Designing a nanobody against the edge of a thioredoxin domain

The site in question, on a thioredoxin domain-containing protein from Neptunomonas, poses a mixed chemical problem. One part is a strand on which charged and greasy side chains sit close together, with backbone available for hydrogen bonding. The other is a helix that offers a small nonpolar patch with charged groups around it. A binder has to bury the greasy parts without leaving charges badly matched. The binder here is a nanobody, a single antibody domain that makes contact mainly through three loops, CDR1, CDR2 and CDR3. All the structures and outcomes below are a structure prediction model's reading of the interface, and none was measured in a laboratory.

Target sequence: MSKNQTICDDQSLGLAVSKGAHLVMFGAERCGVCKVIWPQLLAALDERWPSLKLHYIDCEKHQENCAQQGVYSLPVVRLYFDGRLYLEKIQVFSLGPFISDISKLCEQYSVQNEG
Starting nanobody sequence: QVQLVESGGGLVQAGDSLRLSCAASGRTSRLLVMAWFRQAPGKEREFVAAINLILDDTYYADSVRGRFTISKDNAKNTVNLRMNSLKSEDTAIYYCAAAEEYSESEIQRPSSYDYWGQGTQVTVSS

This is the structural model for those sequences.
């Protein structure tokens, strides 16, 4: 488990991501794609964006949380800044372009909040 | 508190091109996506095109792909829809829409959009 990895508790995810930068992945132990992409997301983002909090939600263990978030297929990865959804990918997507988009959004968020 | 104003509609012949513009004013800094929808008489409002205002990703309904192009002009807070090879089936009121949240999976749903313009009529005659 990486330094930034967090498993959300029973509280609303909306409250958890209401301030700051958050990447949330919805996955499951039986999801083969999830097991491949999560470590790659951690490796690409954890050190580069230390203020970006990385959350993994196991939808087999937290079925109510995933249902409340409208997650009906896996994986789902969402990027929030100050509680607002900025980016979402579902199931199959190209990881390289996705990481590039996350980085662009994090750069823009960092500049706005440093000024 | 965003206002959207469409312009550029009119009467054209089949095969012609037309350019619609949507100017956004007010508190626009929180907008993440702008889109075009259209509604023909007696039909439900349907998605036409959308653009992510930060990442520049574009999305099109299958019925317009390859004929319509959505683009943005950051200097004017405007989004444009260039419509080529117009058909009589493109006749509709075209509405500009904008949202403060972005969800790729829900980008074609009208309920995903927070602000709407008044619409501009496009009529394509044969």

Residues are numbered sequentially along each chain as shown. On the target, the strand runs from Arg84 to Ile90, and the helix contributes Asp101, Lys104, Leu105 and Gln108. In the starting model, CDR3 of the nanobody lies along the strand. Tyr102 pairs backbone to backbone with target Leu85, Ser103 and Ser105 hydrogen bond to target Glu88, and Glu104 forms a salt bridge with target Lys89. CDR1 supplies Leu32 against target Tyr86, while Arg30 sits near target Arg84, a like charge, though its backbone hydrogen bonds there. CDR2 reaches the helix through Ile54 and Leu55, with Asp57 close to target Asp101. Each round below tried one substitution on the working design, meaning the best version so far.

The first round tested Leu55→Tyr in CDR2. The variant is predicted to destabilize the complex, so Leu55 stayed. In the working design this leucine rests against Asp101, Lys104 and Leu105 of the target helix. With tyrosine there, the model gave no placement that could be trusted, so the new contacts are unknown. A likely reason is size: the ring is bulkier than leucine and may not fit the same space.

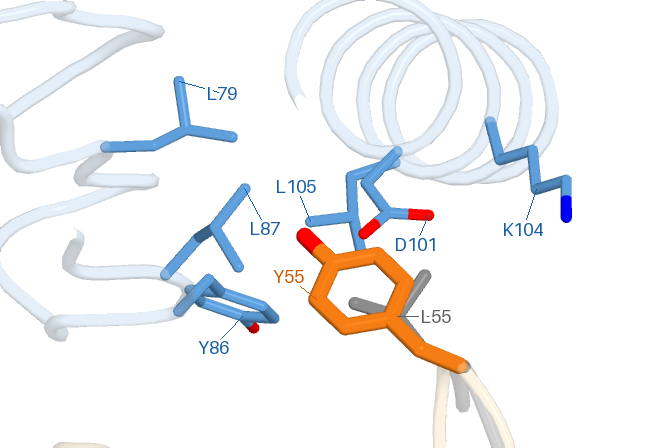
Leu55→Tyr, laid onto the earlier design's pose, with target residues Tyr86, Asp101, Lys104 and Leu105; the old side chain is gray, the new one orange and the target blue. These views use one predicted model apiece and draw its polar contacts as dashes; only those that persist from model to model count as bonds in the text.

The second round moved to CDR1 with Leu32→Val. This version is less likely to bind, by the model, and Leu32 was kept. Leu32 lies against the ring of target Tyr86. Valine is also nonpolar but shorter, so it may cover less of that ring. The model did not place the variant reliably, which leaves this as an inference.

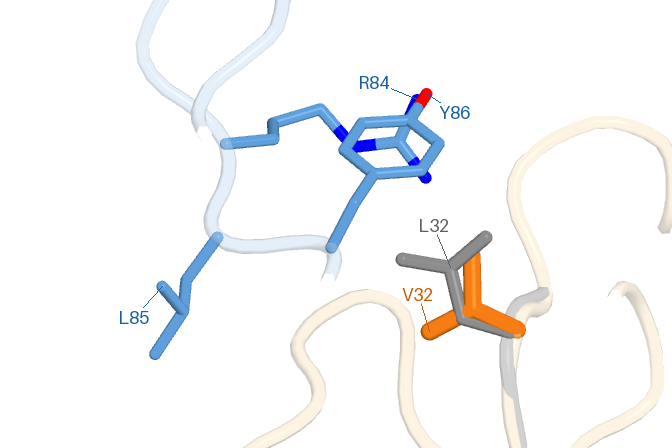
Leu32→Val, laid onto the earlier design's pose, with target residues Arg84, Leu85 and Tyr86.

Round three replaced an acidic residue in CDR3: Glu101→Trp. It is expected to reduce affinity, and the working design did not change. Glu101 had only light contact with target Gly83, Arg84 and Leu85. Tryptophan is far larger, and its bulk may be hard to accommodate at this spot, although no dependable pose emerged to show where it would go.

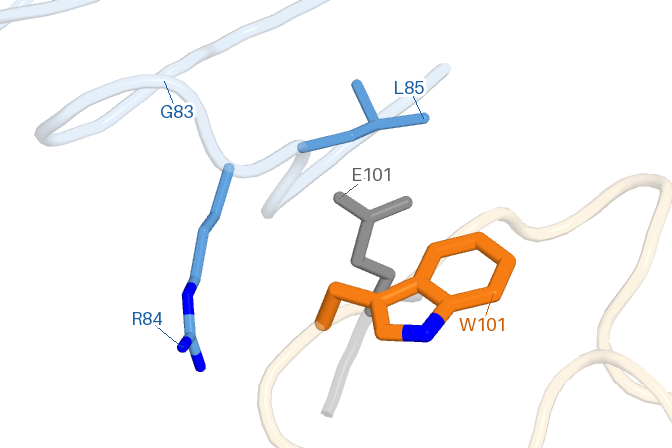
Glu101→Trp, with target residues Gly83, Arg84 and Leu85.

In round four the substitution was Tyr102→Thr, also in CDR3. The model predicts a less stable complex, so Tyr102 remained. This tyrosine does two jobs: its backbone pairs with that of target Leu85, and it packs against target Tyr86 and Leu87. Threonine is small and has no ring, so the probable cost is lost nonpolar contact with those two residues. Whether the backbone pairing survives cannot be said, because the variant's pose was uncertain.

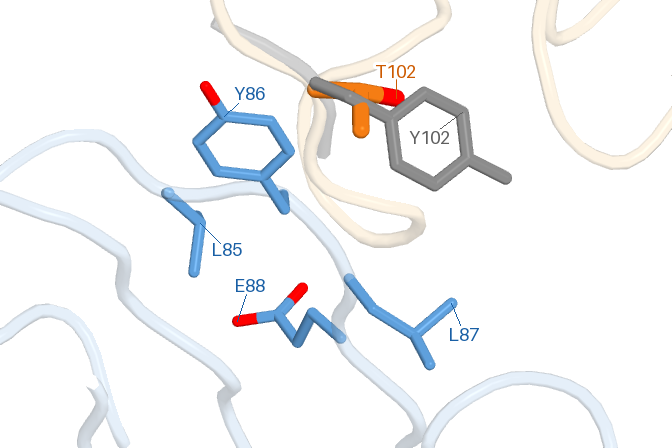
Tyr102→Thr, with target residues Leu85, Tyr86, Leu87 and Glu88.

Round five took up Asp57→His in CDR2. The change is expected to enhance affinity, and His57 was carried forward. Asp57 had placed a negative charge close to target Asp101, which is also negative. In the new model His57 hydrogen bonds to Asp101 and packs against it. Removing the clash of like charges is the simplest explanation, with the new hydrogen bond a plausible further help.

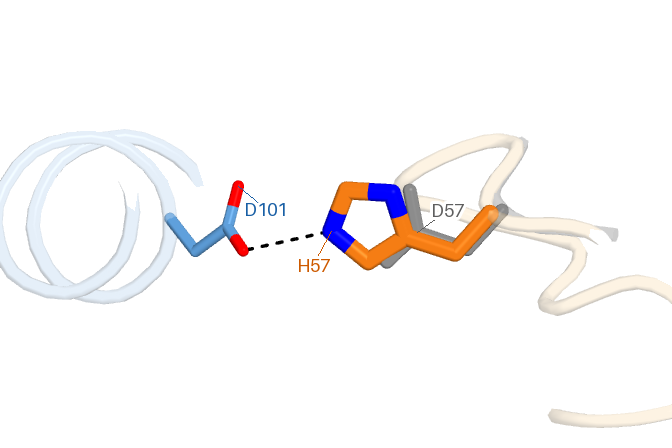
Asp57→His, with target residue Asp101.

Round six returned to CDR2 with Leu55→Ala. By the model this variant is far less likely to bind, and Leu55 stayed in place. The leucine was still resting on target Asp101, Lys104 and Leu105. Alanine keeps the nonpolar character but has much less surface, so it probably leaves that contact mostly unfilled. Here too the pose was too uncertain to read contacts from.

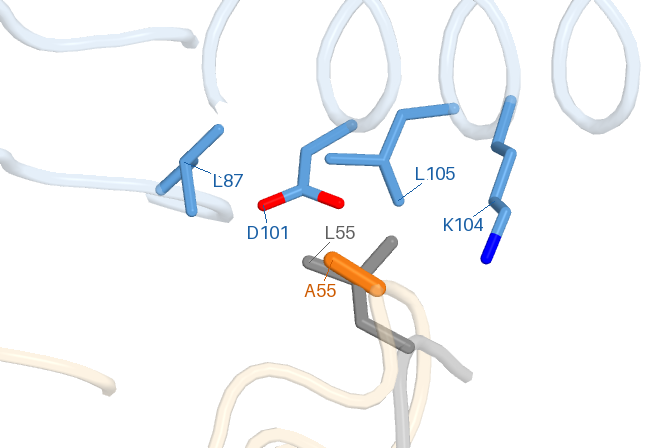
Leu55→Ala, with target residues Leu87, Asp101, Lys104 and Leu105.

Round seven tried Tyr102→Phe, which removes a single hydroxyl group. It is predicted to stabilize the complex, and Phe102 joined His57 in the working design. The listed contacts are the same before and after: backbone pairing with target Leu85, and packing on target Tyr86 and Leu87. They therefore do not explain the gain. One possibility is that the hydroxyl had no partner, and that a fully nonpolar ring suits these neighbors better.

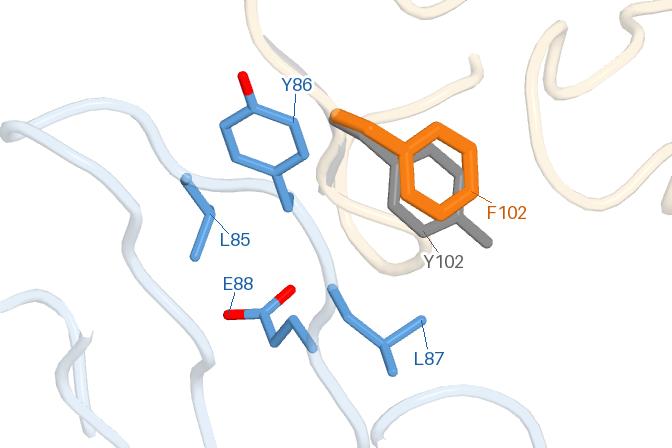
Tyr102→Phe, with target residues Leu85, Tyr86, Leu87 and Glu88.

Round eight tested Leu55→Phe. The predicted loss of affinity is large, and Leu55 was retained. Phenylalanine is as greasy as the site could ask for, yet the model could not settle it with confidence against the helix residues that leucine touches, Asp101, Lys104 and Leu105. Because this ring carries no hydroxyl, polarity cannot be the problem. Bulk is the likelier one.

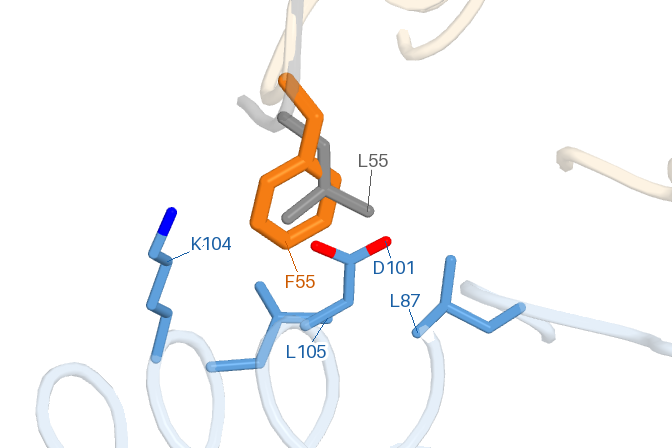
Leu55→Phe, with target residues Leu87, Asp101, Lys104 and Leu105.

Round nine put a positive charge in CDR3 with Glu101→Arg. The model sees essentially no change in binding, and Glu101 was kept. In the working design of this stage, Glu101 packed on target Arg84 and Leu85, and its side chain hydrogen bonded to the backbone of Leu85. Arg101 has only a slight contact with Leu85. That so much contact could go at no predicted cost suggests this side chain contributes little.

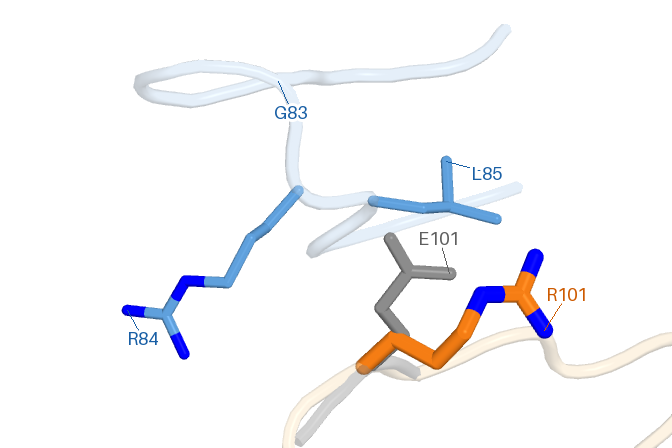
Glu101→Arg, with target residues Gly83, Arg84 and Leu85.

Round ten changed the neighboring residue, Glu100→Tyr. This is expected to reduce affinity, so Glu100 stayed. The backbone hydrogen bond from position 100 to target Arg84 was present both before and after. What disappeared was the packing of the binder's own Glu101 on Arg84. Loss of a negative charge near the positive Arg84 may also matter, but the contacts give only a partial account.

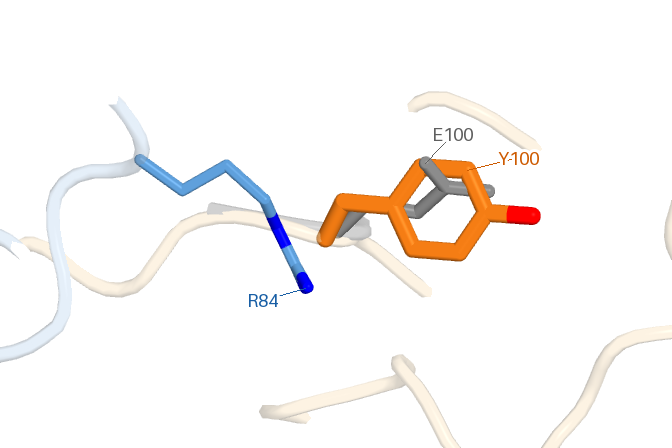
Glu100→Tyr, with target residue Arg84.

Round eleven was Glu101→Gln, which keeps the approximate shape and drops the charge. Predicted binding was about level with the working design, and Glu101 remained. The glutamate's packing on target Arg84 and Leu85, and its hydrogen bond to the Leu85 backbone, gave way to light contact with the same two residues. As with arginine, the charge at this position appears to count for little.

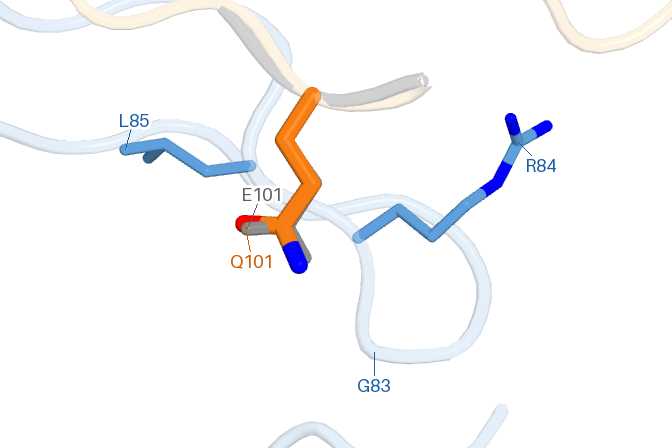
Glu101→Gln, with target residues Gly83, Arg84 and Leu85.

Round twelve turned to Asn52→His in CDR2. The variant is more likely to bind, by the model, and His52 became part of the working design. Asn52 had merely grazed target Tyr86. The side chain of His52 instead hydrogen bonds to the backbone of Tyr86. Histidine is larger than asparagine and still polar, which may let it make a contact that asparagine did not.

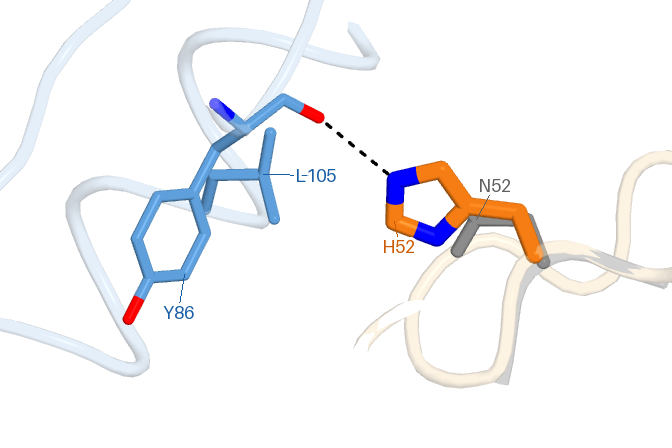
Asn52→His, with target residues Tyr86 and Leu105.

Round thirteen repeated Glu101→Gln, now with His52 present. Again the model predicts no real difference, and Glu101 was kept. This time the glutamate packed on target Arg84 and Leu85, while the glutamine packed on Arg84 alone. The same result in a changed setting supports the view that a charge is not needed here.

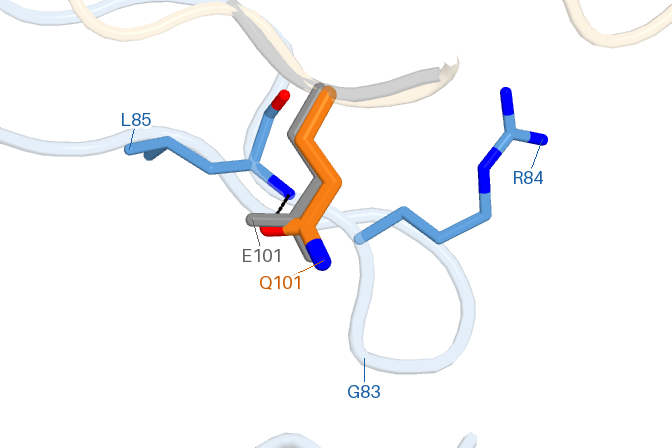
Glu101→Gln in the design carrying His52, with target residues Gly83, Arg84 and Leu85.

Round fourteen tried Leu55→Arg. The complex is predicted to be strongly destabilized, and Leu55 held its place. Leucine's contacts were once more with target Asp101, Lys104 and Leu105. Arginine could in principle attract Asp101, but it would also bring a positive charge toward Lys104 and into a nonpolar contact. No reliable pose was found to show which effect dominates.

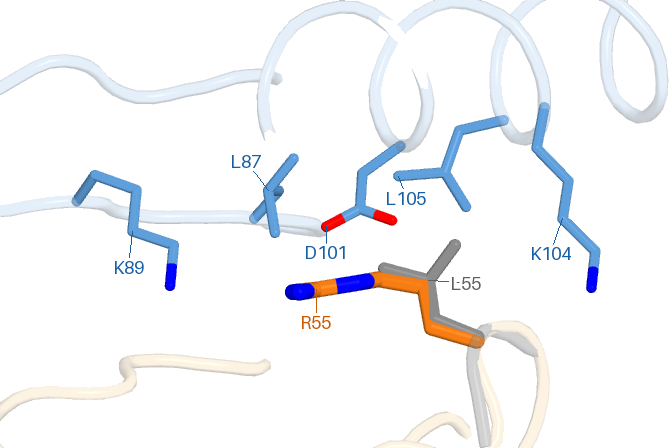
Leu55→Arg, laid onto the earlier design's pose, with target residues Leu87, Lys89, Asp101, Lys104 and Leu105.

Round fifteen made the small change Ser103→Thr in CDR3. It is expected to reduce affinity, and Ser103 was kept. The serine hydrogen bonds to target Glu88; the threonine packs on target Leu85 instead. A backbone hydrogen bond from the binder's Ile54 to target Lys104 was lost as well. Threonine also has a hydroxyl, so its extra bulk is the more likely cause of the lost bond to Glu88.

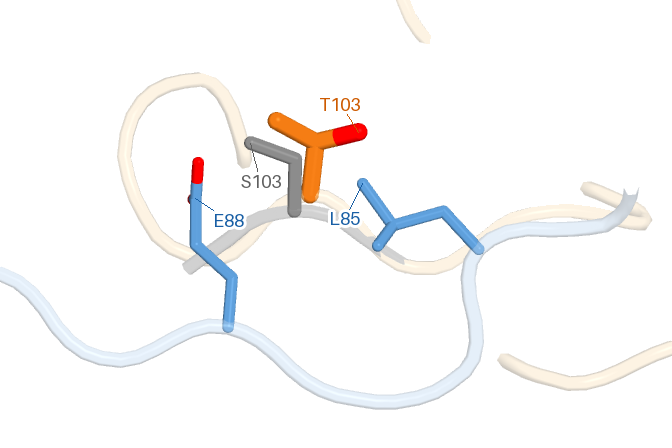
Ser103→Thr, with target residues Leu85 and Glu88.

The best design overall carries three substitutions: Asp57→His, Tyr102→Phe and Asn52→His. Its predicted binding is far better than that of the starting nanobody, though confidence in the modelled interface is only moderate.

Final nanobody sequence: QVQLVESGGGLVQAGDSLRLSCAASGRTSRLLVMAWFRQAPGKEREFVAAIHLILDHTYYADSVRGRFTISKDNAKNTVNLRMNSLKSEDTAIYYCAAAEEFSESEIQRPSSYDYWGQGTQVTVSS

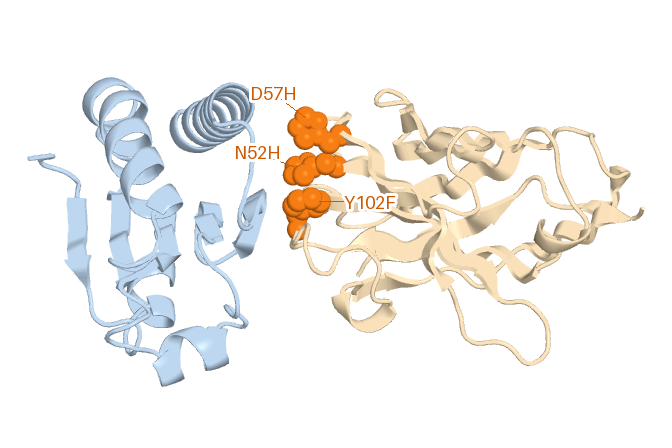
The whole final complex, with the target in pale blue, the nanobody in pale orange and the substituted side chains His52, His57 and Phe102 as orange spheres.

Taken together, the predictions favor a binder that treats the strand and the helix differently. Against target Asp101, Lys104 and Leu105, position 55 wants a medium-sized nonpolar side chain: leucine outranked alanine, phenylalanine, tyrosine and arginine. Near Asp101, position 57 should not be acidic, and histidine was favored there. Along the strand, position 102 wants an aromatic ring against Tyr86, with phenylalanine preferred to tyrosine and threonine poor. Position 32 favors leucine over the shorter valine, also against Tyr86, and histidine at position 52 can add a hydrogen bond to that residue's backbone. Position 103 favors serine, which reaches Glu88, over the bulkier threonine. Glutamate at position 100 did better than tyrosine, for reasons that are less clear. Position 101 tolerates glutamate, glutamine or arginine about equally but not tryptophan, so it could be varied for other purposes. Arg30, Ile54, Glu104 and Ser105 also make contacts in the final model, but they were never varied, so their importance remains open.